Our target was a chromosome segregation ATPase from Yersinia enterocolitica, or possibly one domain of it. The site lay along its helices, a strip of hydrophobic and aromatic side chains mixed with polar and charged ones.

The target sequence: MNGHNKVQDMLSDLQGRYTKLLSDFEKLKEYQYQINLLEKKAHQDHAARETLLRLDAAFPNGLKHEKIKLMGGISQMKMQFKQLETQIKNI

The starting design, a 73-residue minibinder with two helices: SESLEGLSPEEKAEVLERRANKRGAAKLRKQNKKTDKMIAKLKKMPPSKATAKTIAFLRKIQKLQRKIIKLLQ

Modelled complex:
Amino acid sequence: MNGHNKVQDMLSDLQGRYTKLLSDFEKLKEYQYQINLLEKKAHQDHAARETLLRLDAAFPNGLKHEKIKLMGGISQMKMQFKQLETQIKNI
Amino acid sequence: SESLEGLSPEEKAEVLERRANKRGAAKLRKQNKKTDKMIAKLKKMPPSKATAKTIAFLRKIQKLQRKIIKLLQ
């Protein structure tokens, strides 16, 4: 496989990881927004309390765990980014 | 030494989370600076579709990382 194909393969892989990271970020942003909104209401609003319980079931390890997953995806992209940087410097 | 002294468990957890967020944000800022250098190198090359796609993709990554930095604050 020549150098053009290797760079294109690396970009394709990074594109996939970017799409996953963006999805994880959007889910985390929505989760954080909903928790902040609903925790203020949950003491007095049964629908808010029920929604918060469903969010807790969907994210059983909480907001901190989801942040850790996001940073893990960033670390994986950083490793591939360094590989891409090396290939570009050799051009 | 005194930064965590006398704090409740809940207060310690908040301080540690803020520190972790600051470290993550700093890593992303450094990554964006390295990306600026990579883009600059690519702009010195003769124009091509492959180079333009690479620059556009690198800028998408920088934008996402800036959004993540805001989330970590």

All structures and outcomes here were computed, with each predicted complex judged at its interface; nothing was measured.

## Step 1

The first mutations were Glu17Ser/Lys41Thr/Lys60Arg. In the binder, Glu17 had formed a salt bridge with target Lys67, Lys41 had hydrogen-bonded to the backbone of target Ile88 and Lys89, and Lys60 had rested on target Tyr18. Binding dropped sharply, per the model, and the start remained the running best. No reliable pose emerged, so blaming lost polar contacts would be a guess.

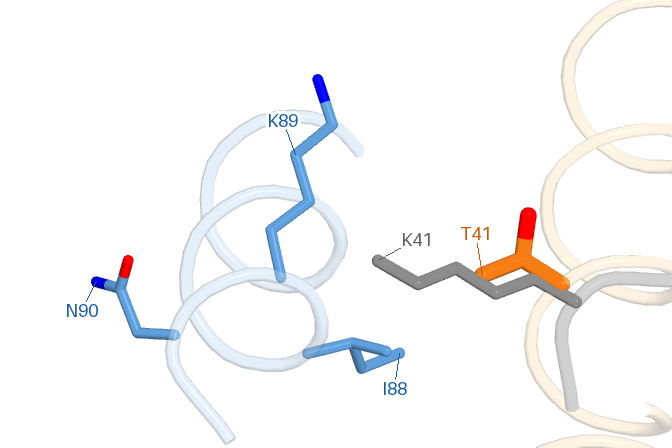
Lys41Thr near target Ile88, Lys89 and Asn90, with the old side chain gray, the new one orange and the target blue. Here and below, any dashes link polar atoms that lie close in one sampled model; the text counts only contacts that most of the models share.

## Step 2

Next came Gly24Leu/Lys41Gln/Ile68Val. Gly24 had grazed target Met71, Lys41 had held the same backbone, and Ile68 had met target Phe25, Leu70 and Ile74. According to the prediction, this variant bound far worse than the running best. Again it could not be placed reliably. Both steps removed the positive charge at binder position 41, a possible cause that neither isolated.

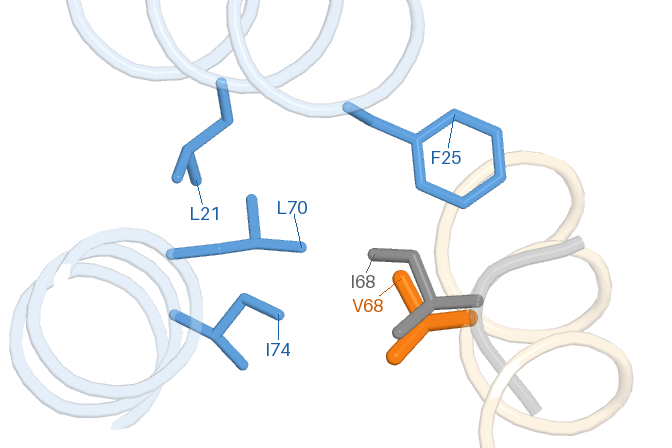
Ile68Val beside target Phe25, Leu70 and Ile74.

## Step 3

In Leu16Glu/Gly24Val/Gln31Tyr, Leu16 had lacked a steady partner, Gly24 had grazed target Met71, and Gln31 had touched target Phe81. These mutations were expected to raise affinity greatly, and all were carried forward. Val24 now covered target Met71 and Ile74, while Tyr31 lay against target Lys78 and Phe81 and hydrogen-bonded to the Lys78 backbone. Glu16 only brushed target Lys64. Fuller hydrophobic packing probably helped, though the whole pose also shifted.

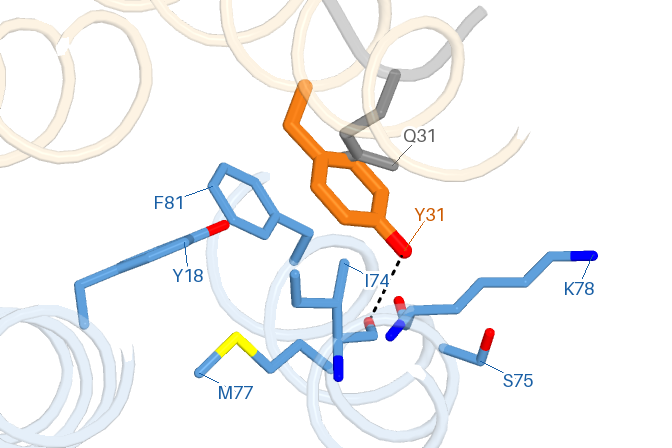
Gln31Tyr with target Ile74, Lys78 and Phe81.

## Step 4

Glu16Gln/Val24Met/Lys60Val changed that valine and two residues skimming target Lys64 and Gln15. Modelled binding held steady, so the running best stayed. Met24 kept the valine's partners, Val60 settled on target Gln15, and Gln16 had no steady contact. Valine apparently supplied enough bulk already.

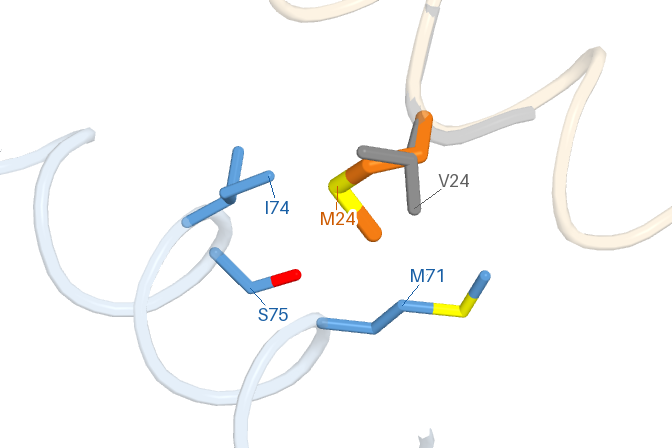
Val24Met against target Met71, Ile74 and Ser75.

## Step 5

Then came Thr35Met/Lys41Arg/Phe57Gln/Leu64Tyr. On the target, the threonine had grazed Phe81, the lysine had touched Ile88 and Lys89, the phenylalanine Gln8, Leu11, Ser12 and Gln15, and the leucine Gln15 and Tyr18. The variant was predicted to bind better and became the running best.

Met35 pressed on target Phe81, and Tyr64 extended to target Leu22. Arg41 hydrogen-bonded to the backbone of target Lys89, and Gln57 to target Ser12 and the Gln8 backbone. Longer reach and better polar matching may both have contributed.

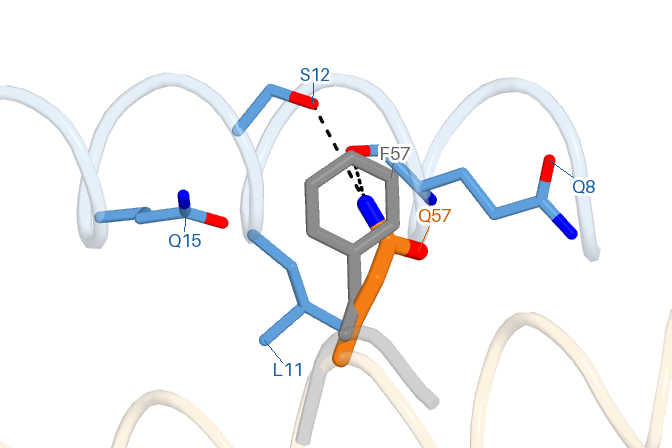
Phe57Gln among target Gln8, Leu11, Ser12 and Gln15.

## Step 6

Ala50Pro/Gln57Lys/Lys60Glu/Ile61Ala altered residues lying along the target from His4 to Tyr18, with Ile61 touching target Leu11, Leu14, Gln15 and Tyr18. The set was expected to leave affinity intact and was not kept. Ala61 made only faint contact, but Pro50 added target Met1 and Lys57 kept the hydrogen bond to target Ser12. Gains may have offset losses.

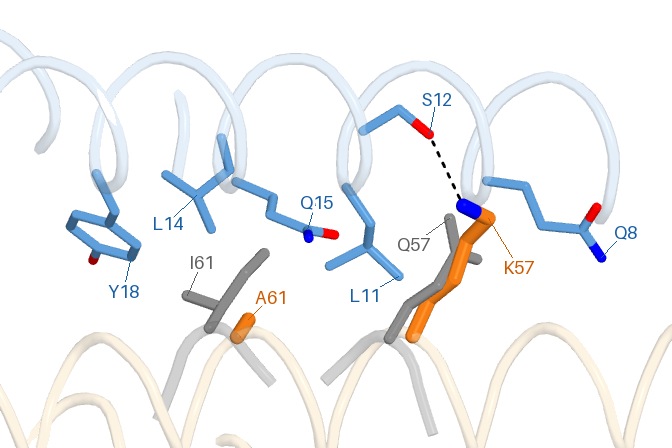
Gln57Lys and Ile61Ala facing target Gln8, Ser12, Leu14 and Tyr18.

## Step 7

Lys34Ile/Thr54Ala/Gln57Lys replaced a salt-bridge partner of target Glu85 and two residues hydrogen-bonded to target Gln8. Binding stayed about level, per the model, and the running best stood. Ile34 and Ala54 scarcely reached the target, while Lys57 bonded to its Gln8 and Ser12. The lost polar contacts seemed dispensable, perhaps because water competes for such groups.

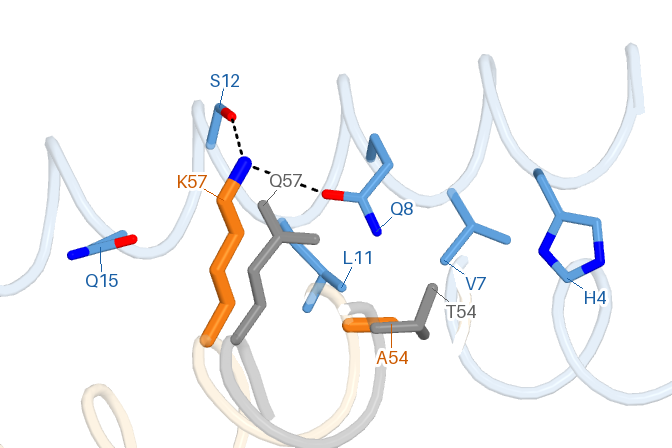
Gln57Lys and Thr54Ala near target Val7, Gln8, Leu11 and Ser12.

## Step 8

In Thr51Gln/Tyr64Met/Gln65Phe/Leu71Glu, Thr51 and Gln65 had hydrogen-bonded to target His4 and Tyr18, respectively. Tyr64 had covered target Gln15, Tyr18 and Leu22, and Leu71 had skimmed the patch around target Glu26. The prediction had this variant binding worse than the running best. Both hydrogen bonds disappeared, although Met64 and Phe65 still touched target Tyr18. Glu71 paired with target Lys29 but sat near Glu26, so repulsion may have added to the cost.

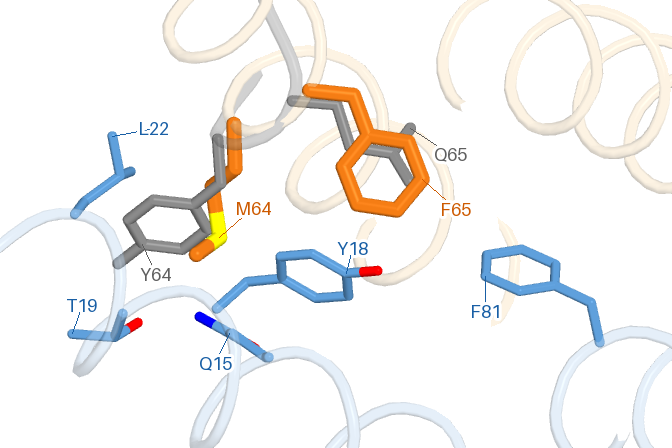
Tyr64Met and Gln65Phe with target Tyr18, Leu22 and Phe81.

## Step 9

Val24Asp/Tyr31Trp/Thr51Ser/Leu58Tyr followed. On the target, the valine had touched Met71 and Ile74, the tyrosine Phe81, the threonine His4, and the leucine Leu11 and Ile88. The mutations were expected to lower affinity greatly and were dropped. Asp24 retained only target Met71, Ser51 lost the hydrogen bond, and both new aromatics gained partners. A charge against hydrophobic surface was a plausible culprit, though crowding was also possible.

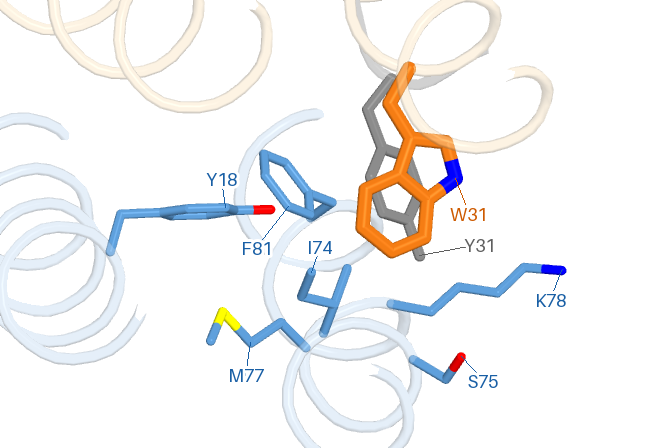
Tyr31Trp beside target Ile74, Lys78 and Phe81.

## Step 10

In Ala20Leu/Thr54Ala/Gln65Ser, Ala20 had touched target Met71, while Thr54 and Gln65 had hydrogen-bonded to target Gln8 and Tyr18. Binding rose, per the model, giving a new running best. Leu20 lay against target Lys67 and Ile68, and binder Glu16 gained a salt bridge to target Lys64. These gains may have outweighed the loss of both hydrogen bonds.

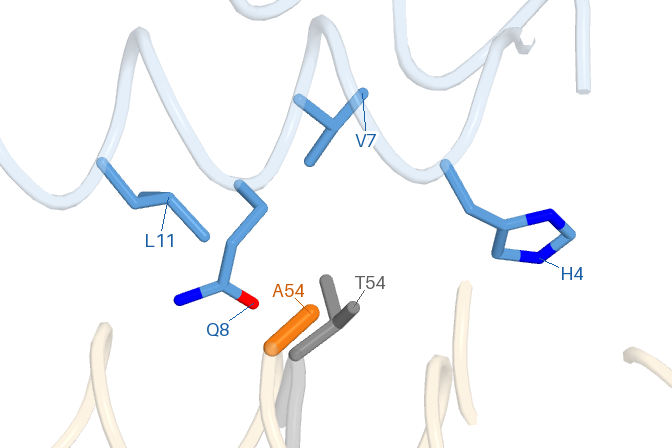
Thr54Ala near target Val7, Gln8 and Leu11.

## Step 11

Next was Tyr31Ile/Lys34Gln/Met38Ile. Tyr31 had spanned target Ile74 to Phe81, Lys34 had paired with target Glu85, and Met38 had covered target Leu84, Glu85 and Ile88. Predicted binding was much like that of the running best, which stayed. Ile31 kept target Lys78 and Phe81, Gln34 met that same ring, and Ile38 kept only target Glu85. Covering the ring perhaps mattered more than the tyrosine's hydrogen bonds.

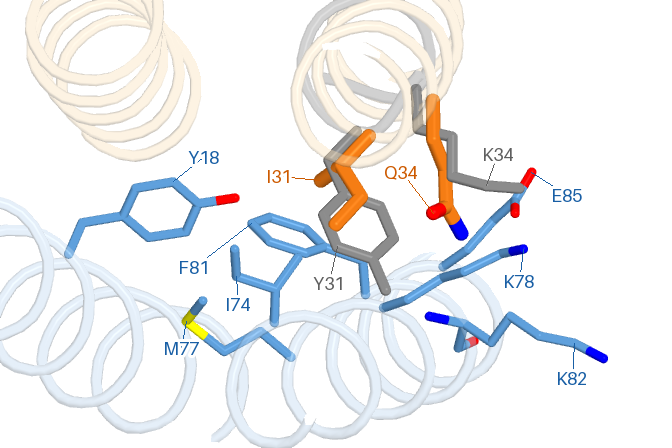
Tyr31Ile and Lys34Gln with target Lys78, Phe81 and Glu85.

## Step 12

Glu16Lys/Leu20Ala/Tyr64Leu/Ser65Gly changed the partners of target Lys64, Lys67 and Ile68, plus two residues on target Tyr18. Affinity was expected to remain intact, and the set was not adopted. Lys16 lost the salt bridge, Ala20 returned to target Met71, and Leu64 held target Tyr18, which Gly65 hardly reached. The contacts did not explain why so much trimming was tolerated.

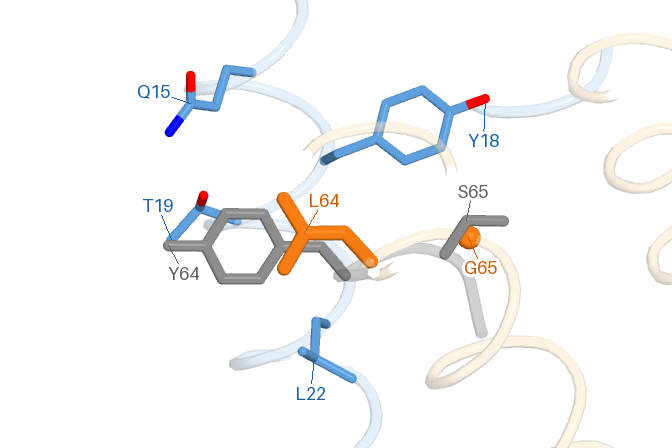
Tyr64Leu and Ser65Gly beside target Gln15, Tyr18 and Leu22.

## Step 13

In Val24Met/Met38Ile/Tyr64Asn, the old residues had rested on target Met71, the Glu85 patch and the Tyr18 patch, respectively. Modelled binding held steady, leaving the running best in place. Met24 added target Phe25, Lys67 and Ile74, Ile38 kept the methionine's partners, and Asn64 retained only target Leu22. Packing gained on one helix possibly balanced packing lost on the other.

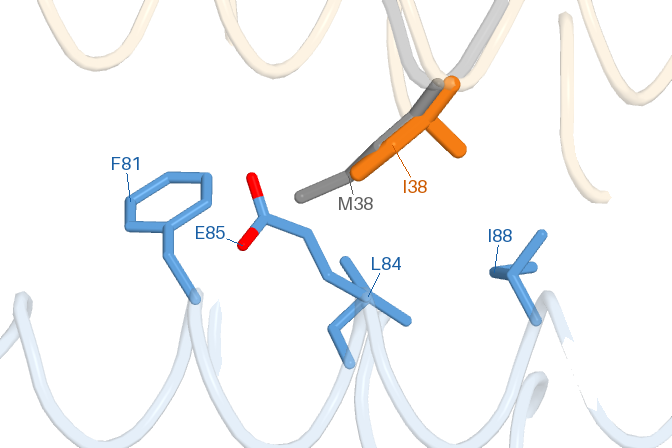
Met38Ile against target Leu84, Glu85 and Ile88.

## Step 14

Then came Leu20Val/Leu28Met/Met45Ile/Leu58Ala. The old residues' target partners were, in order, Lys67 and Ile68; Tyr18 and Ile74; Ile88 and Ile91; and Leu11. According to the prediction, the variant bound about as well as the running best, and it was set aside. Met28 kept its contacts, Val20 held only target Lys67, Ile45 held only target Ile91, and Ala58 had no steady partner. The lost contacts presumably carried little weight.

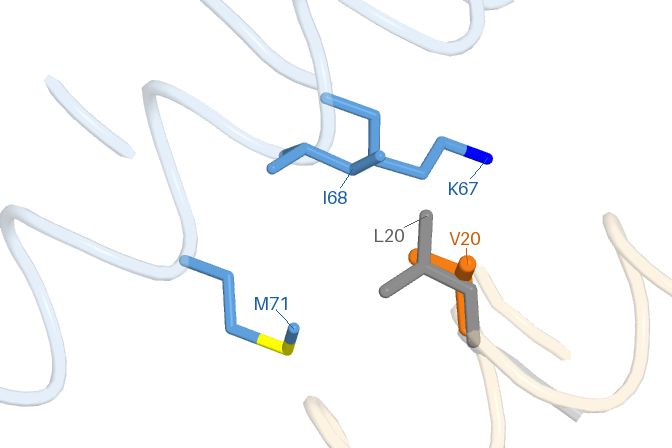
Leu20Val near target Lys67, Ile68 and Met71.

## Step 15

In Lys60Asn/Ile68Val/Leu72Trp, Lys60 had brushed target Gln15, while binder Ile68 and Leu72 had shared target Phe25. The mutations were expected to leave affinity about unchanged and were not retained. Val68 lost target Leu21, whereas Trp72 added target Leu28, Lys29 and Lys67. Extra bulk at the binder's end seemed to offer little net benefit.

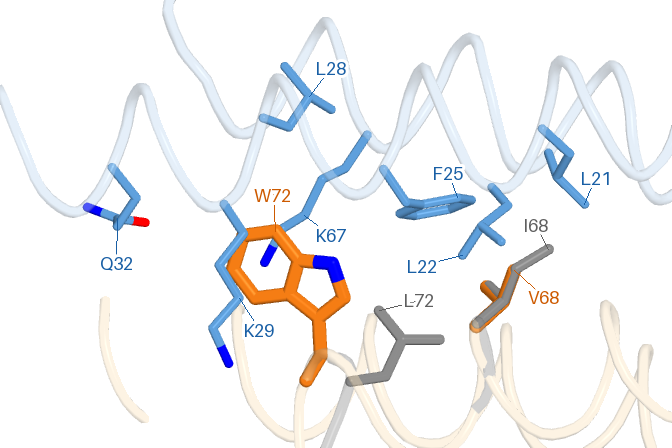
Ile68Val and Leu72Trp around target Leu21, Phe25, Leu28 and Lys29.

## Step 16

Val24Ala/Lys34Ile/Met38Leu changed the valine on target Met71 and both residues on target Glu85. Binding held level, per the model, so the running best stood. Ala24 and Leu38 preserved their predecessors' contacts, and Ile34 lay against target Phe81 and Glu85. Nonpolar contact may have substituted for the salt bridge.

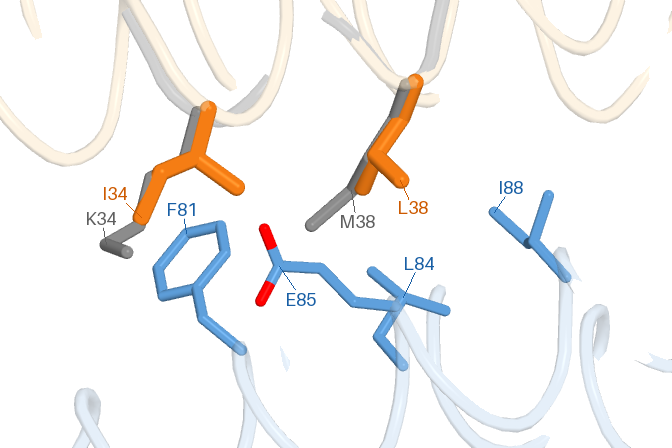
Met38Leu and Lys34Ile with target Phe81, Leu84, Glu85 and Ile88.

## The design and its lessons

The overall best combined steps 3, 5 and 10 and was predicted, with a confident interface, to bind far better than the start.

Its sequence: SESLEGLSPEEKAEVEERRLNKRVAAKLRKYNKKMDKMIARLKKMPPSKATAKAIAQLRKIQKYSRKIIKLLQ

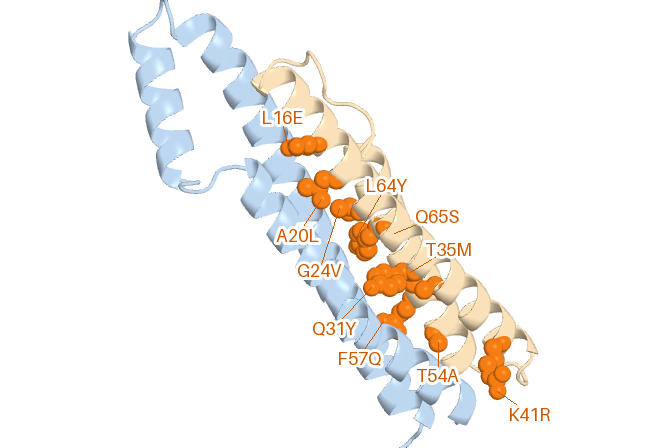
The final complex, with the target pale blue, the binder pale orange and side chains differing from the start as orange spheres.

So what did this target want? Mutations always came in groups, so each lesson was an inference. On the binder's first helix, the predictions favored nonpolar side chains at 20 and 24 for the target's Lys67 to Met71 stretch, and substantial hydrophobic ones at 31, 35 and 38 for its Phe81 to Ile88 stretch. Every running best had lysine or arginine at 41.

On the second helix, they favored a hydrogen-bonding residue at 57 near target Gln8 and Ser12, tyrosine at 64 by target Tyr18, though smaller residues were tolerated, and hydrophobic residues at 68, 71 and 72 around target Phe25. Several hydrogen bonds and salt bridges appeared replaceable. The predictions argued against acidic residues at binder positions 24 and 71, and against giving up the positive charge at 41.